Shaping an antibody against PurS

The binder covers one face of a helix, the loop leading into it and a neighboring strand on phosphoribosylformylglycinamidine synthase subunit PurS from Euryarchaeota archaeon RBG_16_68_12. All structures and binding effects here are computed and await experimental testing.

Target sequence: MGHGPFESLKYAVGIRGPGEVVRARVEIHLKKGVADPEGDNVLKALKLLGFQSVSAVRSIKVFEIDIGERSRAGAQTAVEEMCRKLLANPVIHDYRIRVESPKAPPRVRKRSARR

Starting antibody Fv: VH: EVQLQESGPSLVKPSQTLSLTCSVTGDSITNNFWSWIRKFPGNKLEYMGYIDQDGITTYHPSLKSRISITRDTSKNQHYLQLSSVTTEDTATYYCANTSKGYWGEGTLVTVSA VL: DIVLTQSPATLSVTPGDSVSLSCRASQSVSKNLHWYQQKSHESPRLLIKYASTLLSGIPSRFSGSGSGTDFTLSINSVETEDFGMYFCQQDYSDPLTFGGGTKLEIK

Here is the predicted structure of the unmutated complex.
């Protein structure tokens, strides 16, 4: 406890130069047969609001994580560990990880050339 | 359970292209990163490169002019091509998912005249 | 390239000995350092990921420690099945690299 993901999270919030961020998107799904109180409550509310043909609502939590590691493979490995240690409960959750291309730095806008 | 199996020729002549197939069962190759790693005589390992969920590749710089990793999602396979081989490319070739620790059995490829 | 230097190159021990294998990185890899075992005629087996996390099914006599540039794999009371090659591998930065390996052999 207190190893791996927490240490990774600490360094991920450190100071980094622009353009060296790898983004990962993590979807946390409930396993089949696990109760979904949030989804069930939304379903009830939708039916009360007149959407009576809705038969199910399933909640999914999504984390977007910016990681200071330079390799996409290293980001995948780190996020797998974050899921195992913190983001997901393997008894009730499935998770899906997608590591995205590095983000480009924001461009400086040049306005005067247009007029 | 996820299983990986390499296939391809065990003997390749110098200057030819080495072509290997990794067949994956138990998971979709679009859900993970997939890698090629080789082991030289003398027990030295080289991480040749990998392909991500979107088909974007990253290669070892020393191989970048000669290597290609591709995939066919309908067959759930990914492929290694290494062009202009020499005897220095003789090695056991593995496909792997290193973030989860899944490895194929490996296939020995000998480059010899 | 991040160079991983493993020492010693060969470690000869008697079953029951406790040992430590070193991996030093040429620059910080944070905790992105993983340990593999490879026995003769087998594929590499991941033992420890992220410096210290023991994979399911790996005996508790294995442990890992370290961060940054200095990492250690420890085996408490070596068993006959533990002999073979041990590699560290980093995925902090491209290109991904392996260490040169440590051979653990029977004395």
């Amino acid at each position: 406890m207190g190893h791996g993901p927490f240490e990774s999270l600490k360094y991920a919030v450190g100071i980094r130069g622009p353009g060296e961020v790898v983004r990962a998107r993590v979807e946390i799904h409930l396993k089949k047969g696990v109760a979904d109180p949030e989804g069930d409550n939304v379903l009830k509310a939708l039916k009360l609001l007149g959407f009576q043909s809705v038969s199910a609502v399933r909640s999914i939590k999504v984390f977007e994580i910016d990681i200071g590691e330079r390799s996409r493979a290293g980001a995948q490995t780190a996020v797998e560990e974050m899921c195992r240690k913190l983001l997901a409960n393997p008894v009730i959750h499935d998770y899906r990880i997608r590591v995205e291309s590095p983000k480009a730095p924001p461009r400086v806008r040049k306005r005067s050339a247009r007029r | 359970e996820v299983q990986l199996q390499e296939s391809g020729p065990s003997l390749v002549k110098p200057s030819q292209t080495l072509s290997l197939t990794c067949s994956v069962t138990g998971d979709s190759i679009t859900n993970n990163f997939w890698s090629w790693i080789r082991k030289f005589p003398g027990n030295k390992l080289e991480y040749m490169g990998y392909i991500d969920q979107d088909g974007i590749t990253t290669y070892h710089p020393s191989l970048k002019s000669r290597i290609s990793i591709t995939r066919d999602t309908s067959k759930n396979q990914h492929y290694l091509q290494l062009s202009s081989v020499t005897t220095e490319d003789t090695a056991t070739y593995y496909c792997a998912n290193t973030s989860k620790g899944y490895w194929g059995e490996g296939t020995l490829v000998t480059v010899s005249a | 390239d991040i160079v991983l230097t493993q020492s010693p190159a060969t470690l000869s021990v008697t079953p029951g000995d406790s040992v430590s294998l070193s991996c030093r990185a040429s620059q910080s890899v944070s905790k992105n350092l993983h340990w593999y075992q490879q026995k003769s005629h087998e594929s590499p087996r991941l033992l420890i990921k992220y410096a210290s996390t023991l994979l399911s099914g790996i005996p508790s006599r294995f442990s890992g420690s370290g961060s940054g540039t200095d990492f250690t794999l420890s085996i408490n009371s070596v068993e006959t099945e533990d002999f073979g090659m041990y590699f560290c591998q980093q995925d902090y930065s491209d290109p991904l690299t392996f260490g040169g390996g440590t051979k653990l052999e029977i004395k």

H: and L: mark the binder's heavy and light chains, each numbered sequentially; unprefixed residues belong to the target. Each mutant is built on and compared with the current lead, initially the starting antibody.

Problem: H:Thr30 in CDR-H1 makes no steady contact, and H:Tyr50 in CDR-H2 rests on Ala73. What do H:T30G and H:Y50S do?

Solution: The mutant underperforms badly in silico and cannot be placed reliably. Serine may be too small to cover Ala73, though glycine could also loosen CDR-H1.

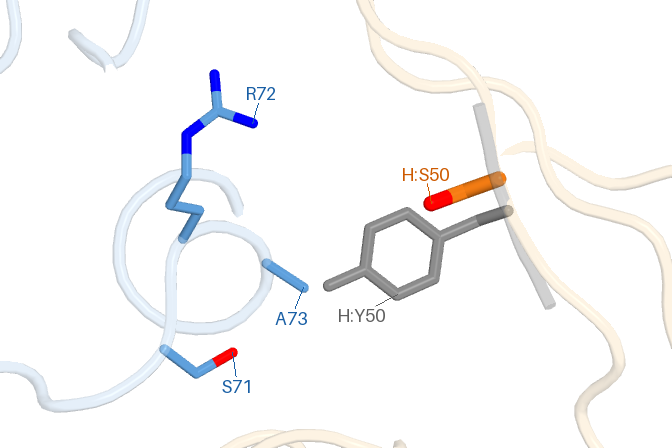
H:Y50S near Ser71, Arg72 and Ala73, with the old side chain gray, the new one orange and target residues blue. Dashes in these pictures mark polar contacts in a single prediction; a bond that most other predictions lack is treated as absent in the text.

Problem: With the same uninvolved H:Thr30 and the same H:Tyr50 against Ala73, how do H:T30A and H:Y50W fare?

Solution: The pair is predicted to be deleterious, and its pose is uncertain. Tryptophan keeps a ring but lacks the hydroxyl, so aromatic bulk alone may not suffice.

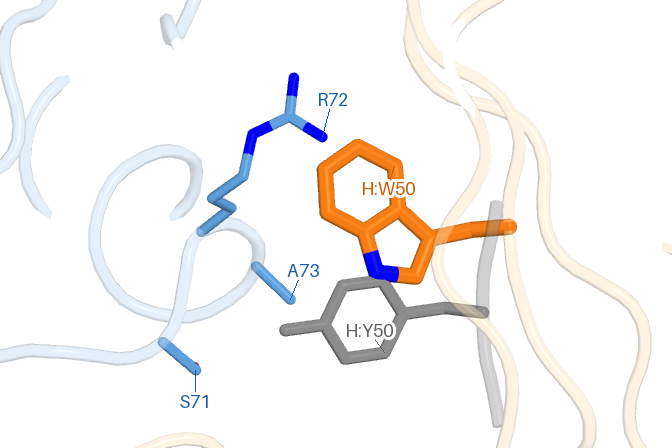
H:Y50W near Ser71, Arg72 and Ala73.

Problem: H:Gln53 hydrogen-bonds to Gln76 and the Ile97 backbone, L:Asn32 bonds to Glu69, L:Tyr50 lies against Ala78, and L:Ser30 has no regular partner. What follows from H:Q53R, L:S30P, L:N32G and L:Y50A?

Solution: They are expected to reduce affinity, and no dependable pose emerges. Stripping two contacting light-chain side chains could be responsible, as could placing arginine near Arg98.

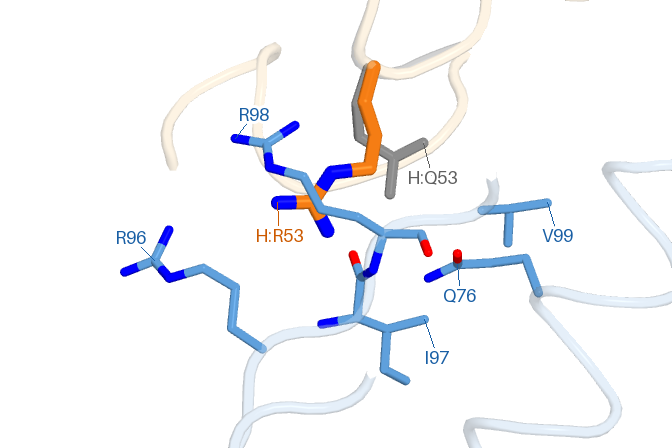
H:Q53R overlaid on the earlier pose, near Gln76, Ile97 and Arg98.

Problem: H:Asp54 grazes Arg98, while L:Asn32 bonds to Glu69. What happens with H:D54F and L:N32Y?

Solution: The calculation strongly disfavors them and settles on no clear pose. Large rings may crowd sites suited to small polar groups.

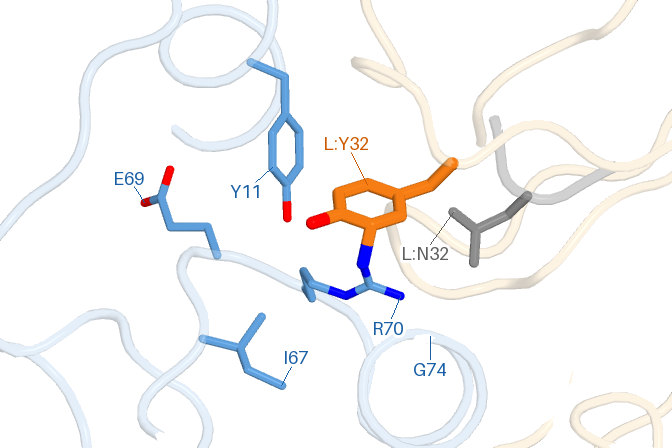
L:N32Y near Glu69, Arg70 and Gly74.

Problem: H:Asp54 skims Arg98, and H:Ser99 in CDR-H3 touches Thr77. How do H:D54T and H:S99A compare?

Solution: They are predicted to be neutral. H:Thr54 makes no lasting contact, and H:Ala99 sits against Gln76. Added packing elsewhere may offset a lost bond from L:Thr53 to Glu81. The current lead stays.

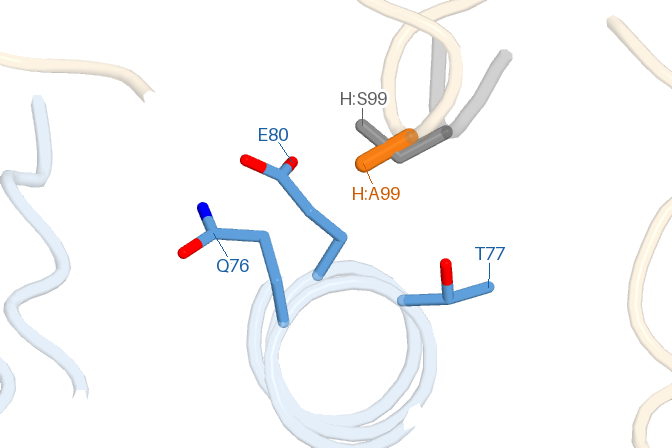
H:S99A near Gln76, Thr77 and Glu80.

Problem: H:Phe33 covers Arg72, Ala73, Gln76 and Val99. L:Asp91 in CDR-L3 bonds to Thr77 and, through its backbone, to Ser71 and Gly74. What do H:F33T and L:D91I do?

Solution: They are expected to hurt greatly, leaving the pose unresolved. Threonine probably reaches less of the helix, and isoleucine's side chain cannot hydrogen-bond to Thr77.

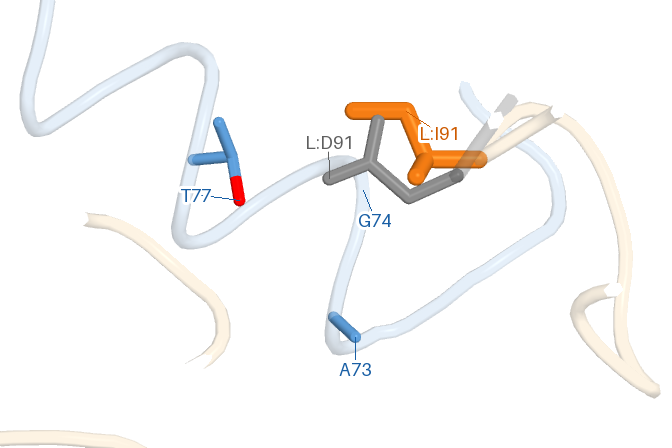
L:D91I near Ala73, Gly74 and Thr77.

Problem: H:Ile56 brushes Arg72 and Ser101, and H:Lys100 forms a salt bridge with Glu80. What comes of H:I56D and H:K100R?

Solution: Predicted affinity hardly changes, and neither is kept. H:Asp56 bonds to Ser101, and arginine preserves the charge pairing with Glu80. L:Asp91 loses its bond to Ser71, perhaps cancelling any gain.

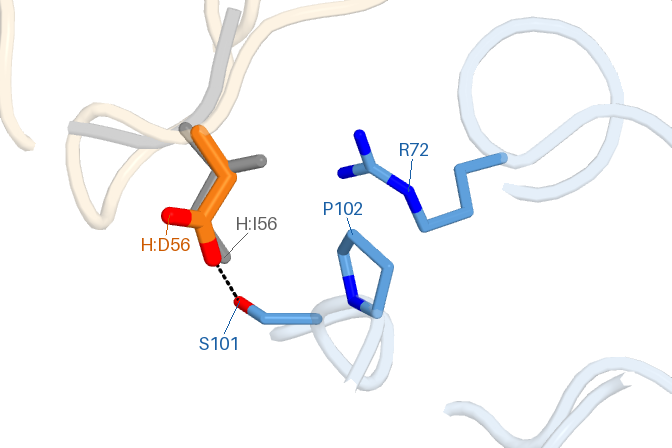
H:I56D near Arg72, Ser101 and Pro102.

Problem: H:Phe33 spans Arg72, Ala73, Gln76 and Val99, while H:Ile56 only just reaches Arg72 and Ser101. How do H:F33Q and H:I56L fare?

Solution: The mutant outperforms in silico and becomes the current lead. H:Gln33 bonds to the Arg72 backbone and lies against Gln76. H:Leu56 packs against Arg72 and Ser101, with its backbone bonding to Arg72. H:Tyr50 gains bonds to the Arg72 and Ala73 backbone. A closer grip on the start of the helix likely outweighs contacts lost at Thr77 and Glu69.

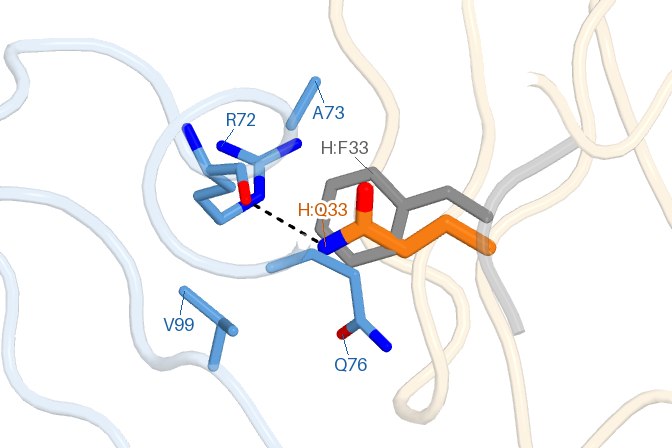
H:F33Q near Arg72, Ala73, Gln76 and Val99.

Problem: H:Gln33 touches Arg72 and Gln76, and H:Ser99 now bonds to Glu80. L:Tyr92 runs along Glu69 to Ser71, and L:Ser93 grazes that loop. What follows from H:Q33F, H:S99H, L:Y92F and L:S93A?

Solution: The set is predicted to be beneficial, and all four carry forward. The restored H:Phe33 regains its broad contact. H:His99 packs along Ala73, Gln76 and Thr77, bonding to Thr77 and the Ala73 backbone. L:Phe92 keeps its backbone bonds and reaches Gly68, while L:Ala93 meets Arg70. Histidine's polar ring plausibly fills space that serine leaves open, though its contribution is not isolated.

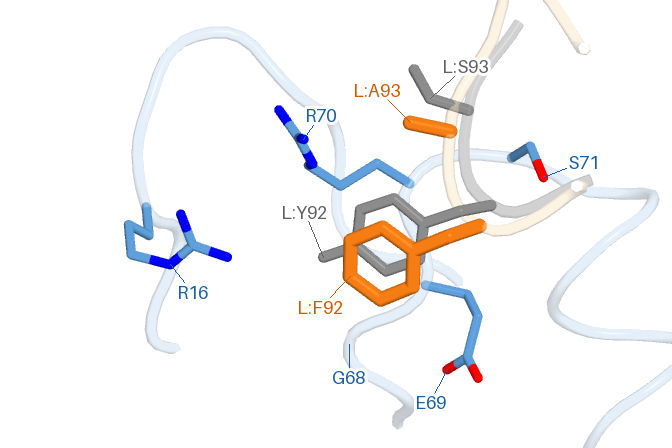
L:Y92F and L:S93A near Gly68, Glu69, Arg70 and Ser71.

Problem: H:Tyr50 covers Ala73 and bonds to its backbone, and L:Asp94 rests on Ser71. What do H:Y50L and L:D94L do?

Solution: A steep drop in affinity is expected, with no trustworthy pose. Leucine cannot replace tyrosine's hydrogen bond and may suit the polar Ser71 poorly.

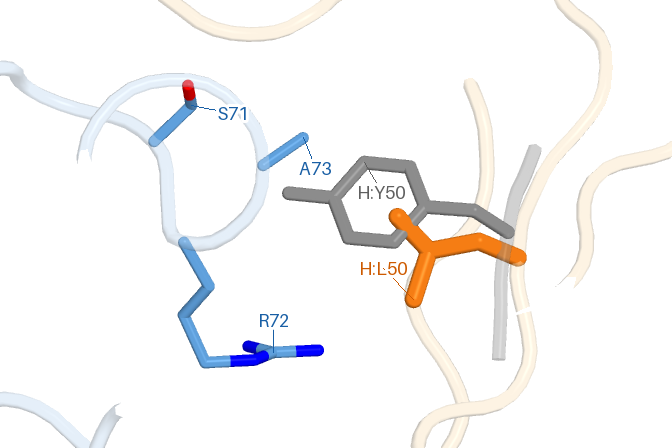
H:Y50L overlaid on the earlier pose, near Ser71, Arg72 and Ala73.

Problem: L:Tyr50 covers Ala78 and Glu81, L:Asp91 bonds to Ser71, Gly74 and Thr77, L:Phe92 lines the loop, and L:Asp94 touches Ser71. What happens with L:Y50P, L:D91R, L:F92W and L:D94E?

Solution: This mutant is heavily disfavored by the calculation, and its placement is unclear. Larger side chains may push CDR-L3 off its backbone bonds, while proline could distort CDR-L2.

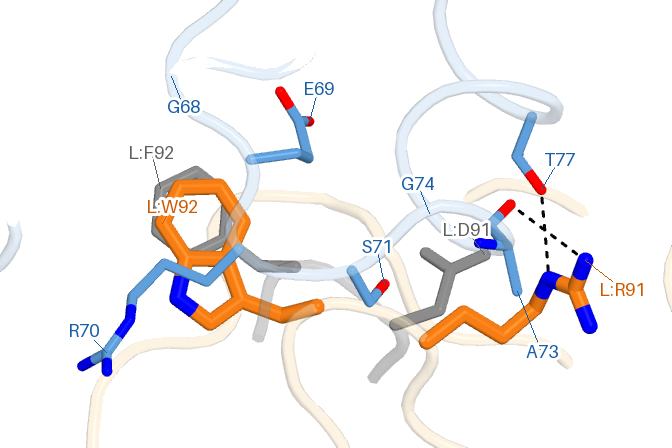
L:D91R and L:F92W near Glu69, Arg70, Ser71, Gly74 and Thr77.

Problem: H:Tyr50 holds Ala73, and H:Leu56 holds Arg72. How do H:Y50T and H:L56A compare?

Solution: They are predicted to be severely deleterious. Neither smaller residue keeps a steady contact, and H:His99 loses Ala73 and its bond to Thr77. The larger side chains probably help seat the heavy chain on the helix.

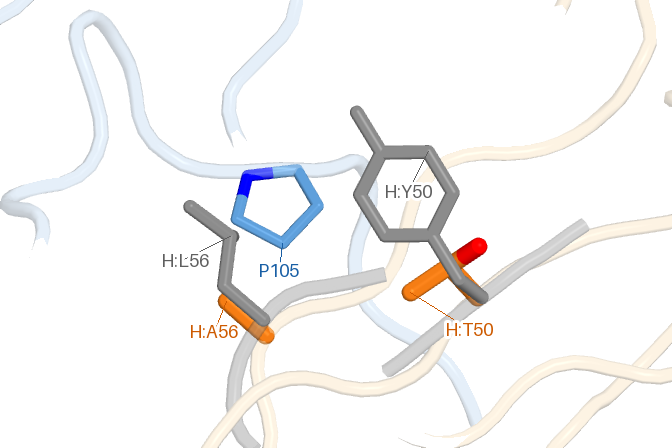
H:L56A and H:Y50T near Pro105, with the old binder overlaid on the new pose.

Problem: L:Asp91 sits against Ala73 and Gly74 and bonds to Thr77, while L:Leu96 skims Ser71 and Ala73. What comes of L:D91E and L:L96F?

Solution: The pair falls far behind in silico and yields no reliable pose. Glutamate preserves the charge, so the extra bulk of either substitution may be the trouble beside these small target residues.

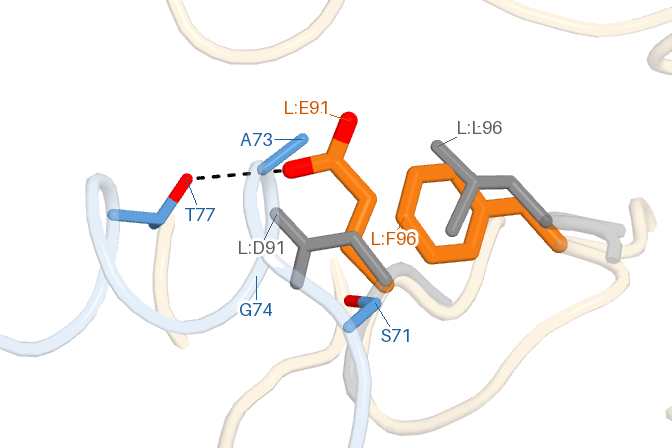
L:D91E and L:L96F near Ser71, Ala73, Gly74 and Thr77.

Problem: H:Asn32 has no steady partner, and L:Ala93 touches Arg70. What do H:N32Q and L:A93R do?

Solution: They are expected to enhance affinity, and both join the current lead. L:Arg93 forms a salt bridge with Glu69, H:Gln32 makes no lasting contact, and H:Gln53 loses its bond to Ile97. The new charge pair is the likelier cause, although it is not tested alone.

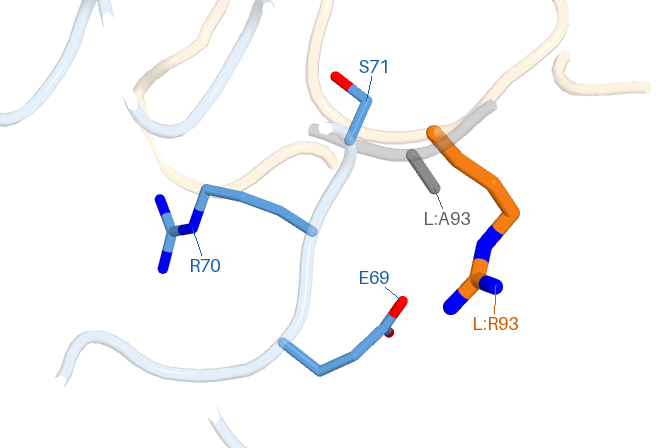
L:A93R near Glu69, Arg70 and Ser71.

Problem: H:Gln53 touches Arg98, L:His34 touches Thr77, L:Thr53 bonds to Glu81 and Arg84, and L:Asp91 grips Ser71, Ala73, Gly74 and Thr77. How do H:Q53D, L:H34F, L:T53R and L:D91S fare?

Solution: The calculation disfavors them by a wide margin. H:Asp53 loses contact, while L:Phe34 still meets Thr77. L:Arg53 pairs with Glu81 but sits near the like-charged Arg84, and L:Ser91 retains only its backbone bond to Ser71. Repulsion and a looser hold on the helix probably outweigh the new salt bridges.

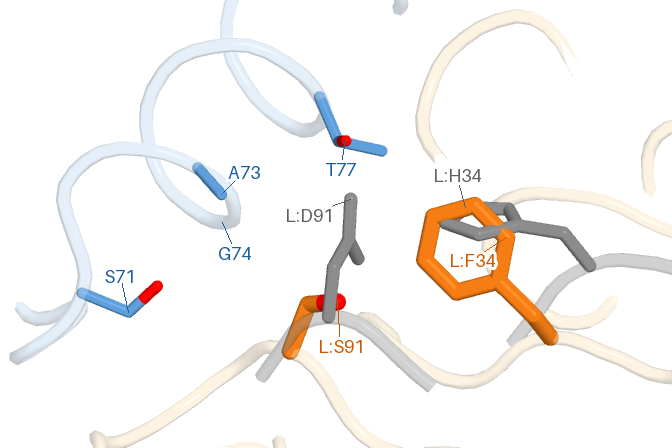
L:D91S and L:H34F near Ser71, Ala73, Gly74 and Thr77.

The best design overall carries H:N32Q, H:I56L, H:S99H, L:Y92F and L:S93R. It far outperforms the start in silico, with a moderately confident predicted interface.

Final sequence: VH: EVQLQESGPSLVKPSQTLSLTCSVTGDSITNQFWSWIRKFPGNKLEYMGYIDQDGLTTYHPSLKSRISITRDTSKNQHYLQLSSVTTEDTATYYCANTHKGYWGEGTLVTVSA VL: DIVLTQSPATLSVTPGDSVSLSCRASQSVSKNLHWYQQKSHESPRLLIKYASTLLSGIPSRFSGSGSGTDFTLSINSVETEDFGMYFCQQDFRDPLTFGGGTKLEIK

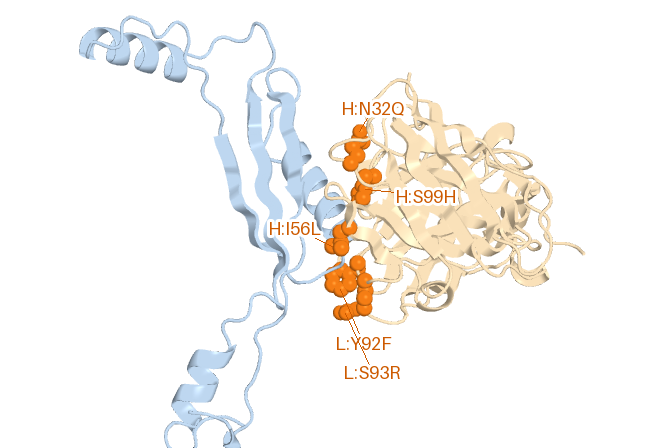
The final complex, with the target pale blue, the binder pale orange and side chains that differ from the start as orange spheres.

The predictions favor a close, partly polar fit around the start of the target's helix. Arg72 takes an acidic partner in H:Asp52 and nonpolar packing from H:Leu56. The patch formed by Ala73, Gln76 and Thr77 suits the hydrogen-bonding rings of H:Tyr50 and H:His99, with phenylalanine or glutamine at H:33. On the light chain, the compact L:Asp91 bonds to Thr77, L:Phe92 follows the loop backbone, and a positive charge at L:93 complements Glu69.

The calculations discourage replacing H:Tyr50 or L:Asp91, adding bulk near Gly74, and placing positive charge beside Arg84. Every mutant changes several positions, so each of these preferences remains an inference.